Student: The target is acylphosphatase from Faecalicoccus: MHFFNHHSQNMKSTSSSSIRKQIRFTGIVQGVGFRFLVQQLANQYHISGWVQNQWDGSVIAQLQGEPDAINKLIEKLYEDHYIQIDEMKQETIPIQMETGFRVRY

The starting minibinder is: SFAGMTVEEIEARVREEFRQSDDPRITRARLKSKLRRLPDGTPEQRAMKERIERLIEELSAQRRAELAAAAQ

Backbone model:
């Protein structure tokens, strides 16, 4: 009989159902708490990766986790009243061995 | 952006967005965000926004049902 250990190591962002997306956000996305909100939601939904402001005023995020969790994070970003997302370009990229979520500078 | 569009043009855009949507919850949230940016200082503007919001909710529910049925 197989016993599944619920204290097992972190498998959240590298489980067999995880995907990784790179997303570029344009609009009013810098100076409005955007990166902090992304980090908060990523931690809440067990999404790993990073978010970073760009030279041109856009923000790039890499989000790795369950597809439904990533979609929920994106939904919540649109619900914020201070952030204005004008365009969101996304692509699926290879899974990486990464845990946690960080703001990159 | 919905700026400068007639209510009929916005409704057409909303229908097309949902027709092609694989993620209706995201499409709904995005379109409501765009709608929120339109002015609402007059009764006519508020009535227009209410009409479009009702359409967004209806089409979101319809698209979610379509995708659920297709997955069965």
């Amino acid at each position: 009989m197989h016993f599944f250990n619920h204290h097992s190591q972190n498998m959240k962002s590298t489980s067999s159902s995880s995907i990784r997306k790179q997303i570029r956000f344009t609009g009013i996305v810098q100076g409005v708490g955007f990166r902090f909100l992304v980090q908060q939601l990523a931690n809440q939904y067990h999404i790993s990766g990073w978010v970073q402001n760009q030279w041109d005023g856009s923000v790039i995020a890499q989000l790795q986790g369950e597809p439904d969790a990533i979609n929920k994070l994106i939904e919540k970003l649109y619900e914020d009243h201070y952030i204005q997302i004008d365009e969101m370009k996304q692509e699926t990229i290879p899974i990486q061995m990464e845990t946690g979520f960080r703001v990159r500078y | 952006s919905f700026a400068g569009m007639t209510v009929e043009e916005i409704e057409a855009r909303v229908r097309e967005e949902f027709r092609q949507s694989d993620d209706p919850r995201i499409t709904r949230a995005r379109l409501k965000s765009k709608l929120r940016r339109l002015p609402d200082g007059t009764p006519e503007q508020r009535a227009m926004k209410e009409r479009i919001e009702r359409l967004i909710e209806e089409l979101s529910a319809q698209r979610r049902a379509e995708l659920a049925a297709a997955a069965q």

All structures and binding effects here are computed predictions, not measurements.

Is the binder mutant Thr6Ser + Ile52Val positive, negative or null for affinity?

Tutor: Positive, according to the prediction, so it becomes the incumbent, the best design so far and the base for further mutations. Neither position 6, in a loop, nor position 52, in helix 3, touches the target steadily before or after, so the contacts don't explain the gain.

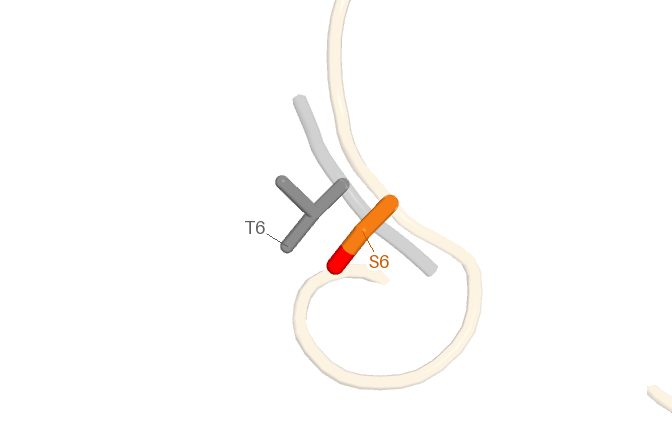
Thr6Ser, with the old side chain gray and the new one orange; target residues are blue in close-ups, but none is near enough here. In every panel, a dashed line is a polar contact in that particular model; a bond that most other predictions lack is treated as absent in the text.

Student: Where does Ala29Ile + Arg30Phe land relative to the incumbent?

Tutor: Far below it in predicted binding. In the binder's helix 2, Ala29 rests against the target's Glu75 and Tyr78, and Arg30 also leans on that tyrosine. The mutant has no reliable placement on the target. A branched isoleucine may crowd a space that suits alanine, but either mutation could be responsible.

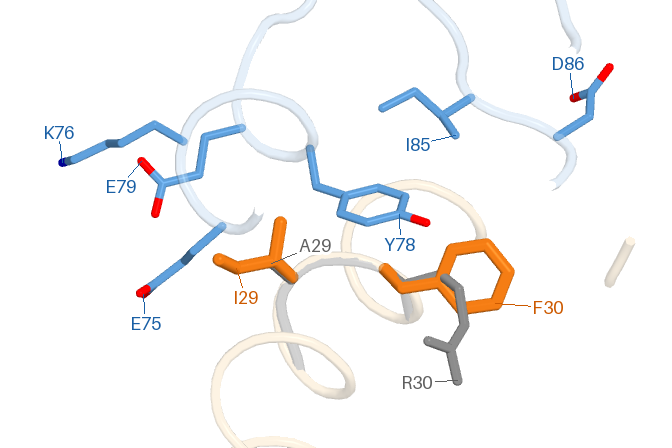
Ala29Ile + Arg30Phe, overlaid on the incumbent's pose near target Glu75, Tyr78 and Glu79.

Student: I need a binder at least as good as the incumbent. Does Arg28Val clear that bar?

Tutor: No, it is predicted to fall far short. The binder's Arg28 only grazes target Glu75, and valine makes no lasting contact, which hardly accounts for such a drop. Perhaps valine, branched close to the backbone, unsettles helix 2, or the positive charge helps near this acidic surface.

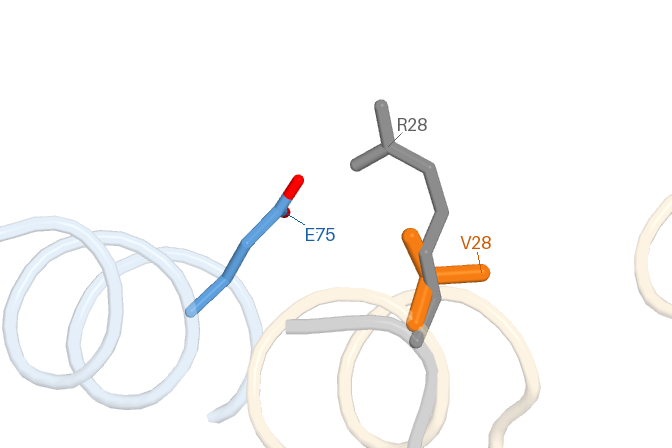
Arg28Val beside target Glu75.

Student: Would Arg30Tyr + Arg37His compromise the binder's hold?

Tutor: Yes, severely, the prediction says. Tyrosine at binder position 30 still lies against target Tyr78. Further along helix 2, Arg37 has a hydrogen bond to target Gln84 and a salt bridge to target Asp86, whereas histidine merely rests on the glutamine. Being shorter and mostly uncharged, histidine is the likelier cause, though the mutations aren't separated.

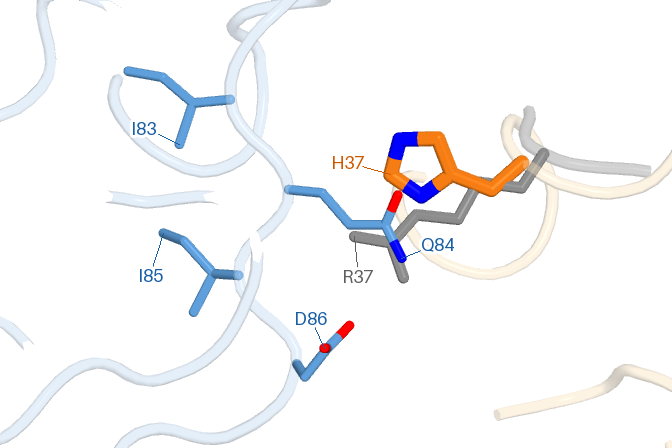
Arg37His with target Gln84, Ile85 and Asp86.

Student: How would you rate Ile26Val for affinity?

Tutor: Null, as modelled, so it isn't kept. Ile26, in the binder's helix 2, touches the target's Asn71, Ile74 and Tyr78. The smaller valine gives up the tyrosine, which binder Ser33 now meets, and binder Arg37 loses its hydrogen bond to target Gln84. These shifts may roughly cancel.

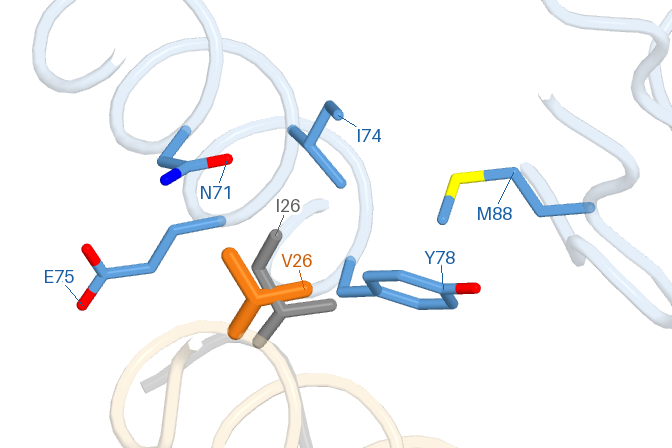
Ile26Val among target Asn71, Ile74 and Tyr78.

Student: Where does Ile26Arg + Arg30Ile stand against the incumbent?

Tutor: Far below it in the predictions. Both original side chains lean on target Tyr78, and the mutant finds no dependable binding position. Putting a charged arginine against the target's hydrophobic Ile74 could be costly, although the branched isoleucine at binder position 30 may also contribute.

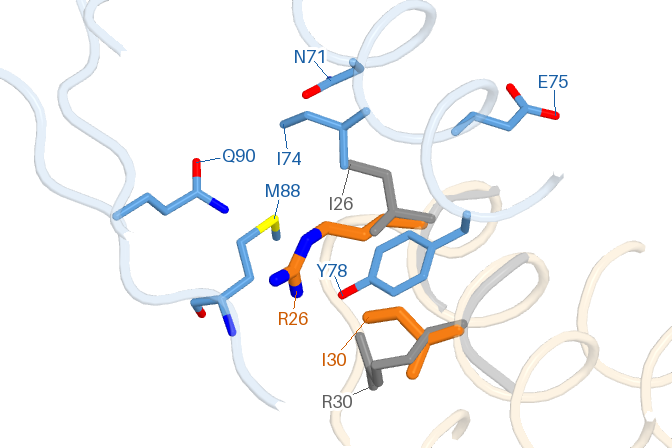
Ile26Arg + Arg30Ile, superimposed on the incumbent's pose by target Asn71, Ile74 and Tyr78.

Student: Is Arg25Glu + Ser33Asn at least as good as the incumbent?

Tutor: No, its computed binding is much weaker. In the binder's helix 2, Arg25 just brushes target Glu75 and Ser33 just brushes target Tyr78. How the mutant would sit is uncertain. Glutamate might repel the target's glutamate, or asparagine might be too bulky beside the ring.

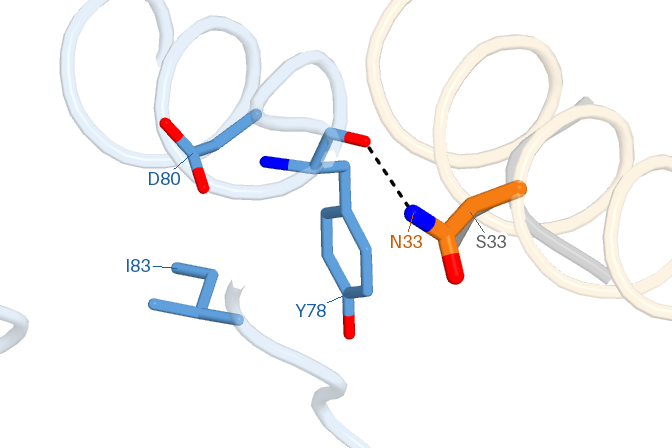
Ser33Asn near target Tyr78, Asp80 and Ile83.

Student: Would Ile26Gly + Ala29Thr loosen the binder's grip?

Tutor: Yes, a large loss is expected. The original pair covers the target helix at Asn71, Ile74, Glu75 and Tyr78, while the mutant yields no trustworthy complex. Glycine removes a hydrophobic side chain, and threonine adds a branch at a close contact. Either could spoil the fit or weaken the binder's helix.

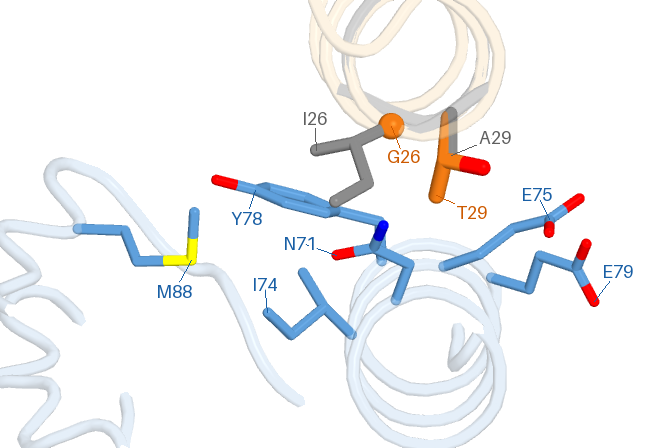
Ile26Gly + Ala29Thr, placed on the incumbent's pose with target Asn71, Ile74, Glu75 and Tyr78.

Student: Positive, negative or null for Arg36Ile?

Tutor: Strongly negative, by prediction. Arg36, in the binder's helix 2, hydrogen-bonds to the backbone of the target's Tyr78 and Asp80 and lies against its His81. Isoleucine keeps none of this, presumably because it lacks arginine's reach and hydrogen-bond donors. Binder Arg37 gains a bond to the backbone of target Ile83, which evidently doesn't compensate.

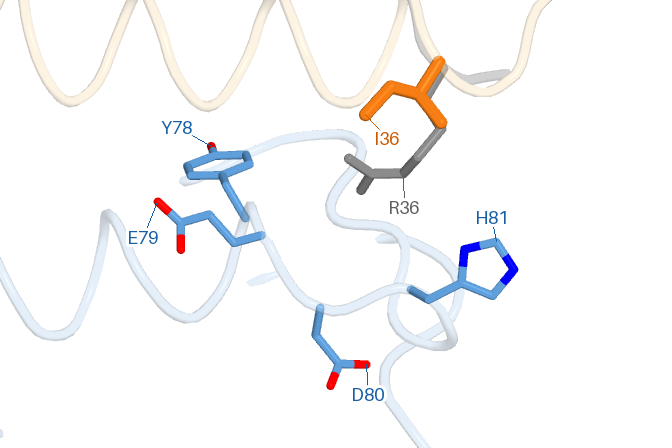
Arg36Ile opposite target Tyr78, Asp80 and His81.

Student: Where does Arg25Gly + Ile26Val land?

Tutor: Above the incumbent in predicted binding, and both mutations are carried forward. Glycine, like arginine, only skims target Glu75. Valine keeps the target's Asn71 and Ile74, while binder Ser33 takes up the contact with target Tyr78. Since Ile26Val alone is neutral, Arg25Gly appears to make the difference, at least alongside valine, though the contacts don't show why.

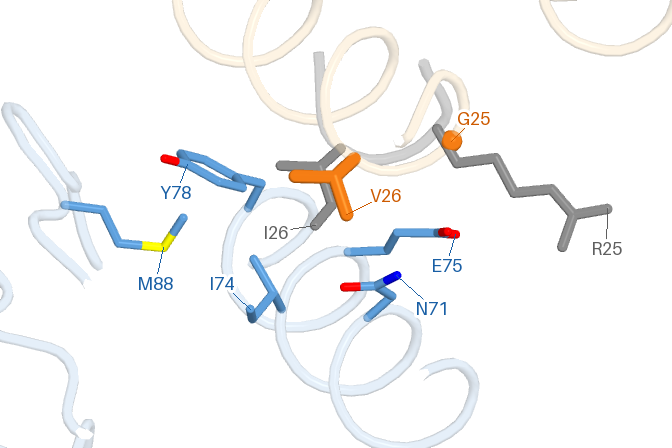
Arg25Gly + Ile26Val with target Asn71, Ile74, Glu75 and Tyr78.

Student: Does Gly25Glu + Val26Ile meet the new incumbent's standard?

Tutor: No, it is expected to fall short. The new glutamate sits close to target Glu75, so repulsion between like charges is a plausible cause. Isoleucine retains the target's Asn71 and Ile74 and adds Glu75, but binder Ser33 comes away from target Tyr78, which could matter too.

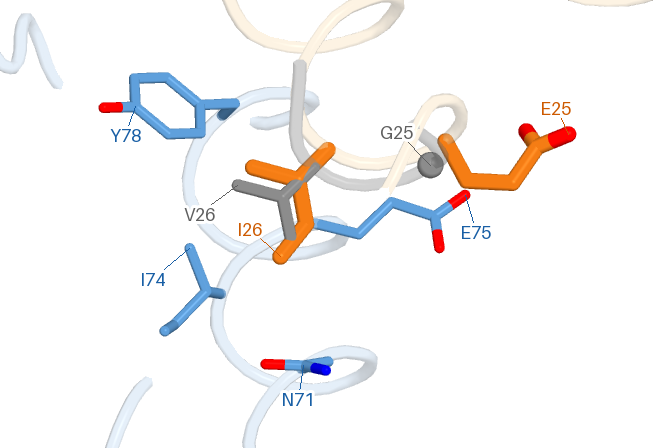
Gly25Glu + Val26Ile facing target Asn71, Ile74, Glu75 and Tyr78.

Student: Would Val14Ile + Val26Ile compromise the hold?

Tutor: Unlikely; the modelled hold is about the same, and the incumbent stays. Binder position 14, in helix 1, has no stable target contact either way. Isoleucine at 26 meets the target's Asn71 and Ile74 as valine does. Binder Ser33 again leaves target Tyr78, now without apparent cost, which points to glutamate as the previous mutant's problem.

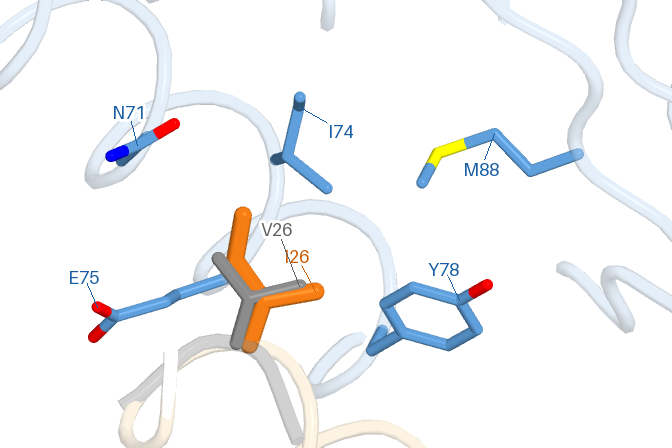
Val26Ile next to target Asn71, Ile74 and Tyr78.

Student: How do you rate Gly25Ser + Ala29Leu?

Tutor: Very negative for predicted affinity. Binder Ala29 sits against target Glu75, with binder Gly25 at the fringe, and the mutant cannot be placed with confidence. Leucine, like isoleucine and threonine earlier, may be too large for position 29, although each comes paired with another mutation.

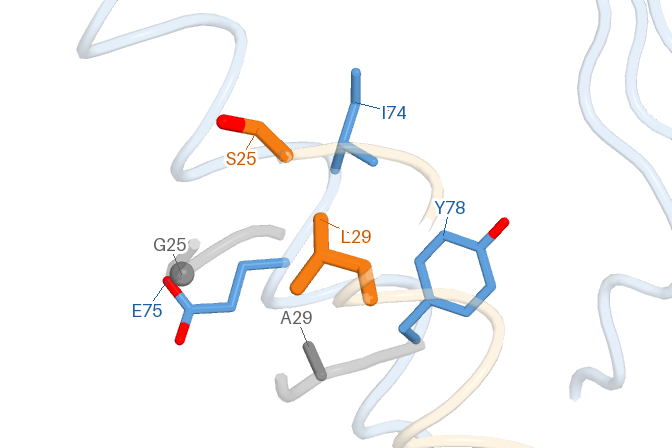
Gly25Ser + Ala29Leu alongside target Ile74, Glu75 and Tyr78.

Student: How does Arg30Trp + Arg36Tyr compare with the incumbent?

Tutor: It is predicted to land far below. Binder Arg30 normally lies on target Tyr78, while binder Arg36 reaches the target's backbone and His81. With the aromatic pair, no convincing arrangement emerges. Tyrosine cannot reproduce arginine's spread of hydrogen-bond donors, which may be reason enough given Arg36Ile; tryptophan's share is unknown.

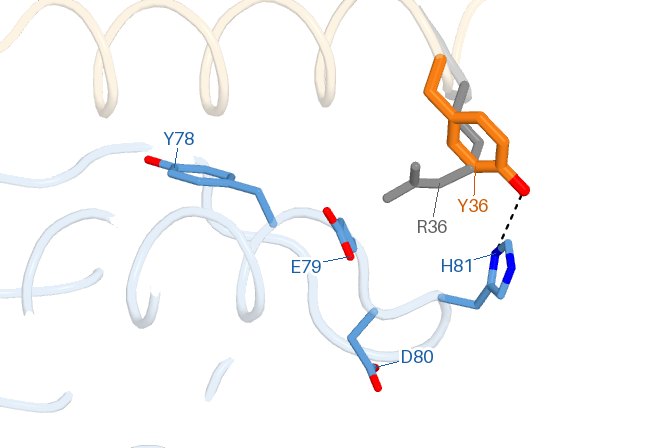
Arg36Tyr near target Tyr78, Asp80 and His81.

Student: Does Val26Ile + Lys34Gln clear the incumbent's bar?

Tutor: Yes, it matches it in predicted binding, without replacing it. Binder position 26 touches the target's Asn71 and Ile74 with either side chain. Lys34, in the binder's helix 2, scarcely reaches target Asp86 and glutamine makes no persistent contact, so that charge seems dispensable.

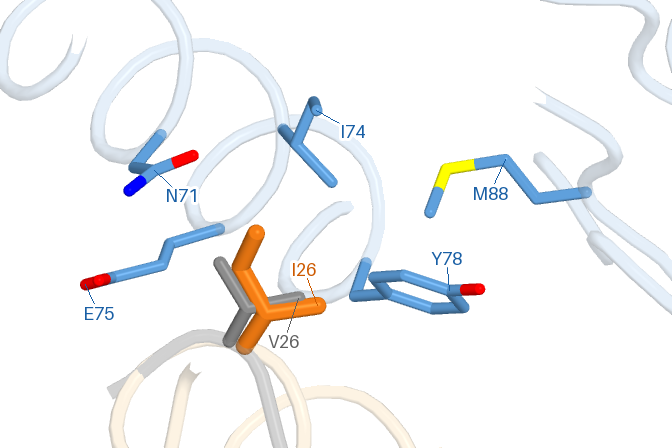
Val26Ile with target Asn71, Ile74 and Tyr78.

Student: Would Arg36Thr + Arg37Asp weaken the hold?

Tutor: Yes, drastically, as computed. Besides removing the backbone bonds of binder Arg36, it takes away binder Arg37, which rests on the target's Gln84, bonds to its Ile85 backbone and pairs with its Asp86. The mutant has no credible bound position. Both replacements are probably too short, and aspartate may repel the target's acids.

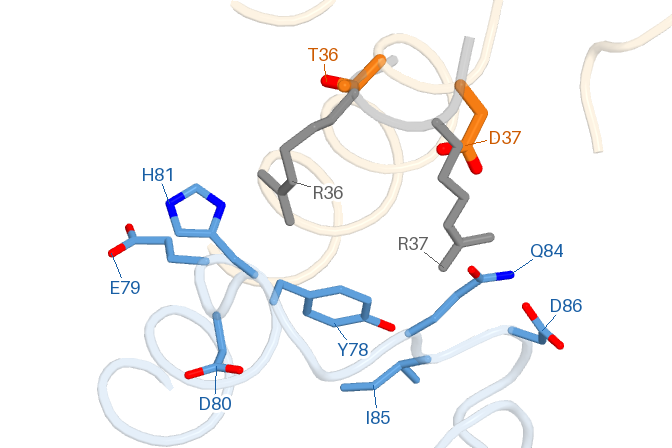
Arg36Thr + Arg37Asp across from target Tyr78, Asp80, His81, Gln84, Ile85 and Asp86.

Student: Is Asp23Thr positive, negative or null?

Tutor: Positive for predicted affinity, and it becomes the incumbent. Asp23, in a binder loop, hydrogen-bonds to target Asn71, which threonine only grazes. Contacts alone therefore don't explain the gain. Shedding a negative charge near an acidic target surface may be worth more than that bond.

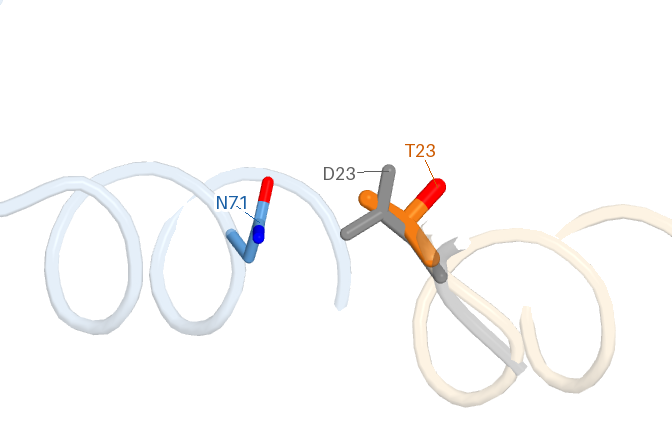
Asp23Thr beside target Asn71.

Student: Where does Lys34Asn + Arg37Ser land relative to that?

Tutor: Below it, the prediction says. Binder position 34 has no firm contact before or after. Serine at 37 loses arginine's links to the target's Gln84, Ile85 and Asp86, and binder Ala29 slips off target Tyr78. The missing arginine is the likelier cause, though it isn't changed alone.

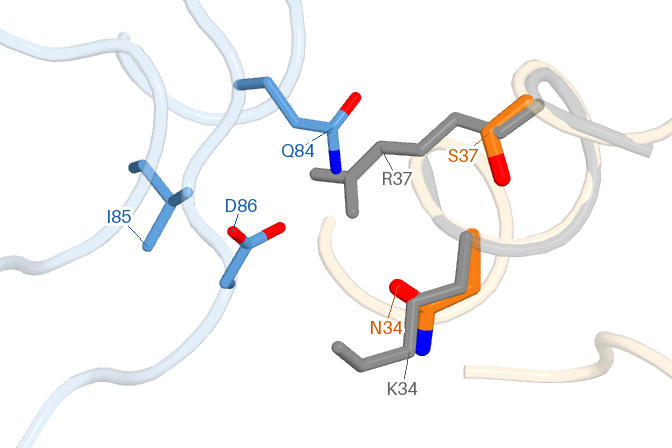
Lys34Asn + Arg37Ser by target Gln84, Ile85 and Asp86.

Student: Which design is best overall?

Tutor: The one carrying Thr6Ser + Asp23Thr + Arg25Gly + Ile26Val + Ile52Val. It is predicted to bind far better than the start, with a confidently modelled interface.

Its sequence is: SFAGMSVEEIEARVREEFRQSDTPGVTRARLKSKLRRLPDGTPEQRAMKERVERLIEELSAQRRAELAAAAQ

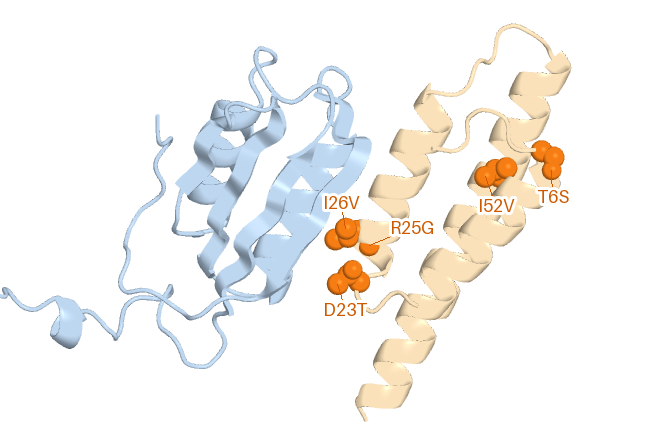
The whole final complex, with the target pale blue, the binder pale orange and side chains that differ from the start as orange spheres.

Student: What does this target want from a binder?

Tutor: The predictions favor a helix that combines a snug fit around target Tyr78 with long, positively charged side chains. On the binder, that means valine or isoleucine at 26 against the target's Asn71 and Ile74, then a small Ala29, Arg30 and Ser33 around the tyrosine. Binder Arg36 supplies hydrogen bonds to the backbone where the target's helix turns into a loop, and binder Arg37 engages the target's strand and Asp86. The evidence for 29, 30, 33 and 37 comes only from paired mutations.

At the binder's periphery, the predictions favor threonine at 23, glycine at 25 and arginine over valine at 28. They suggest avoiding acidic residues at 23, 25 and 37, glycine or arginine at 26, extra bulk at 29, and the loss of either arginine at 36 or 37.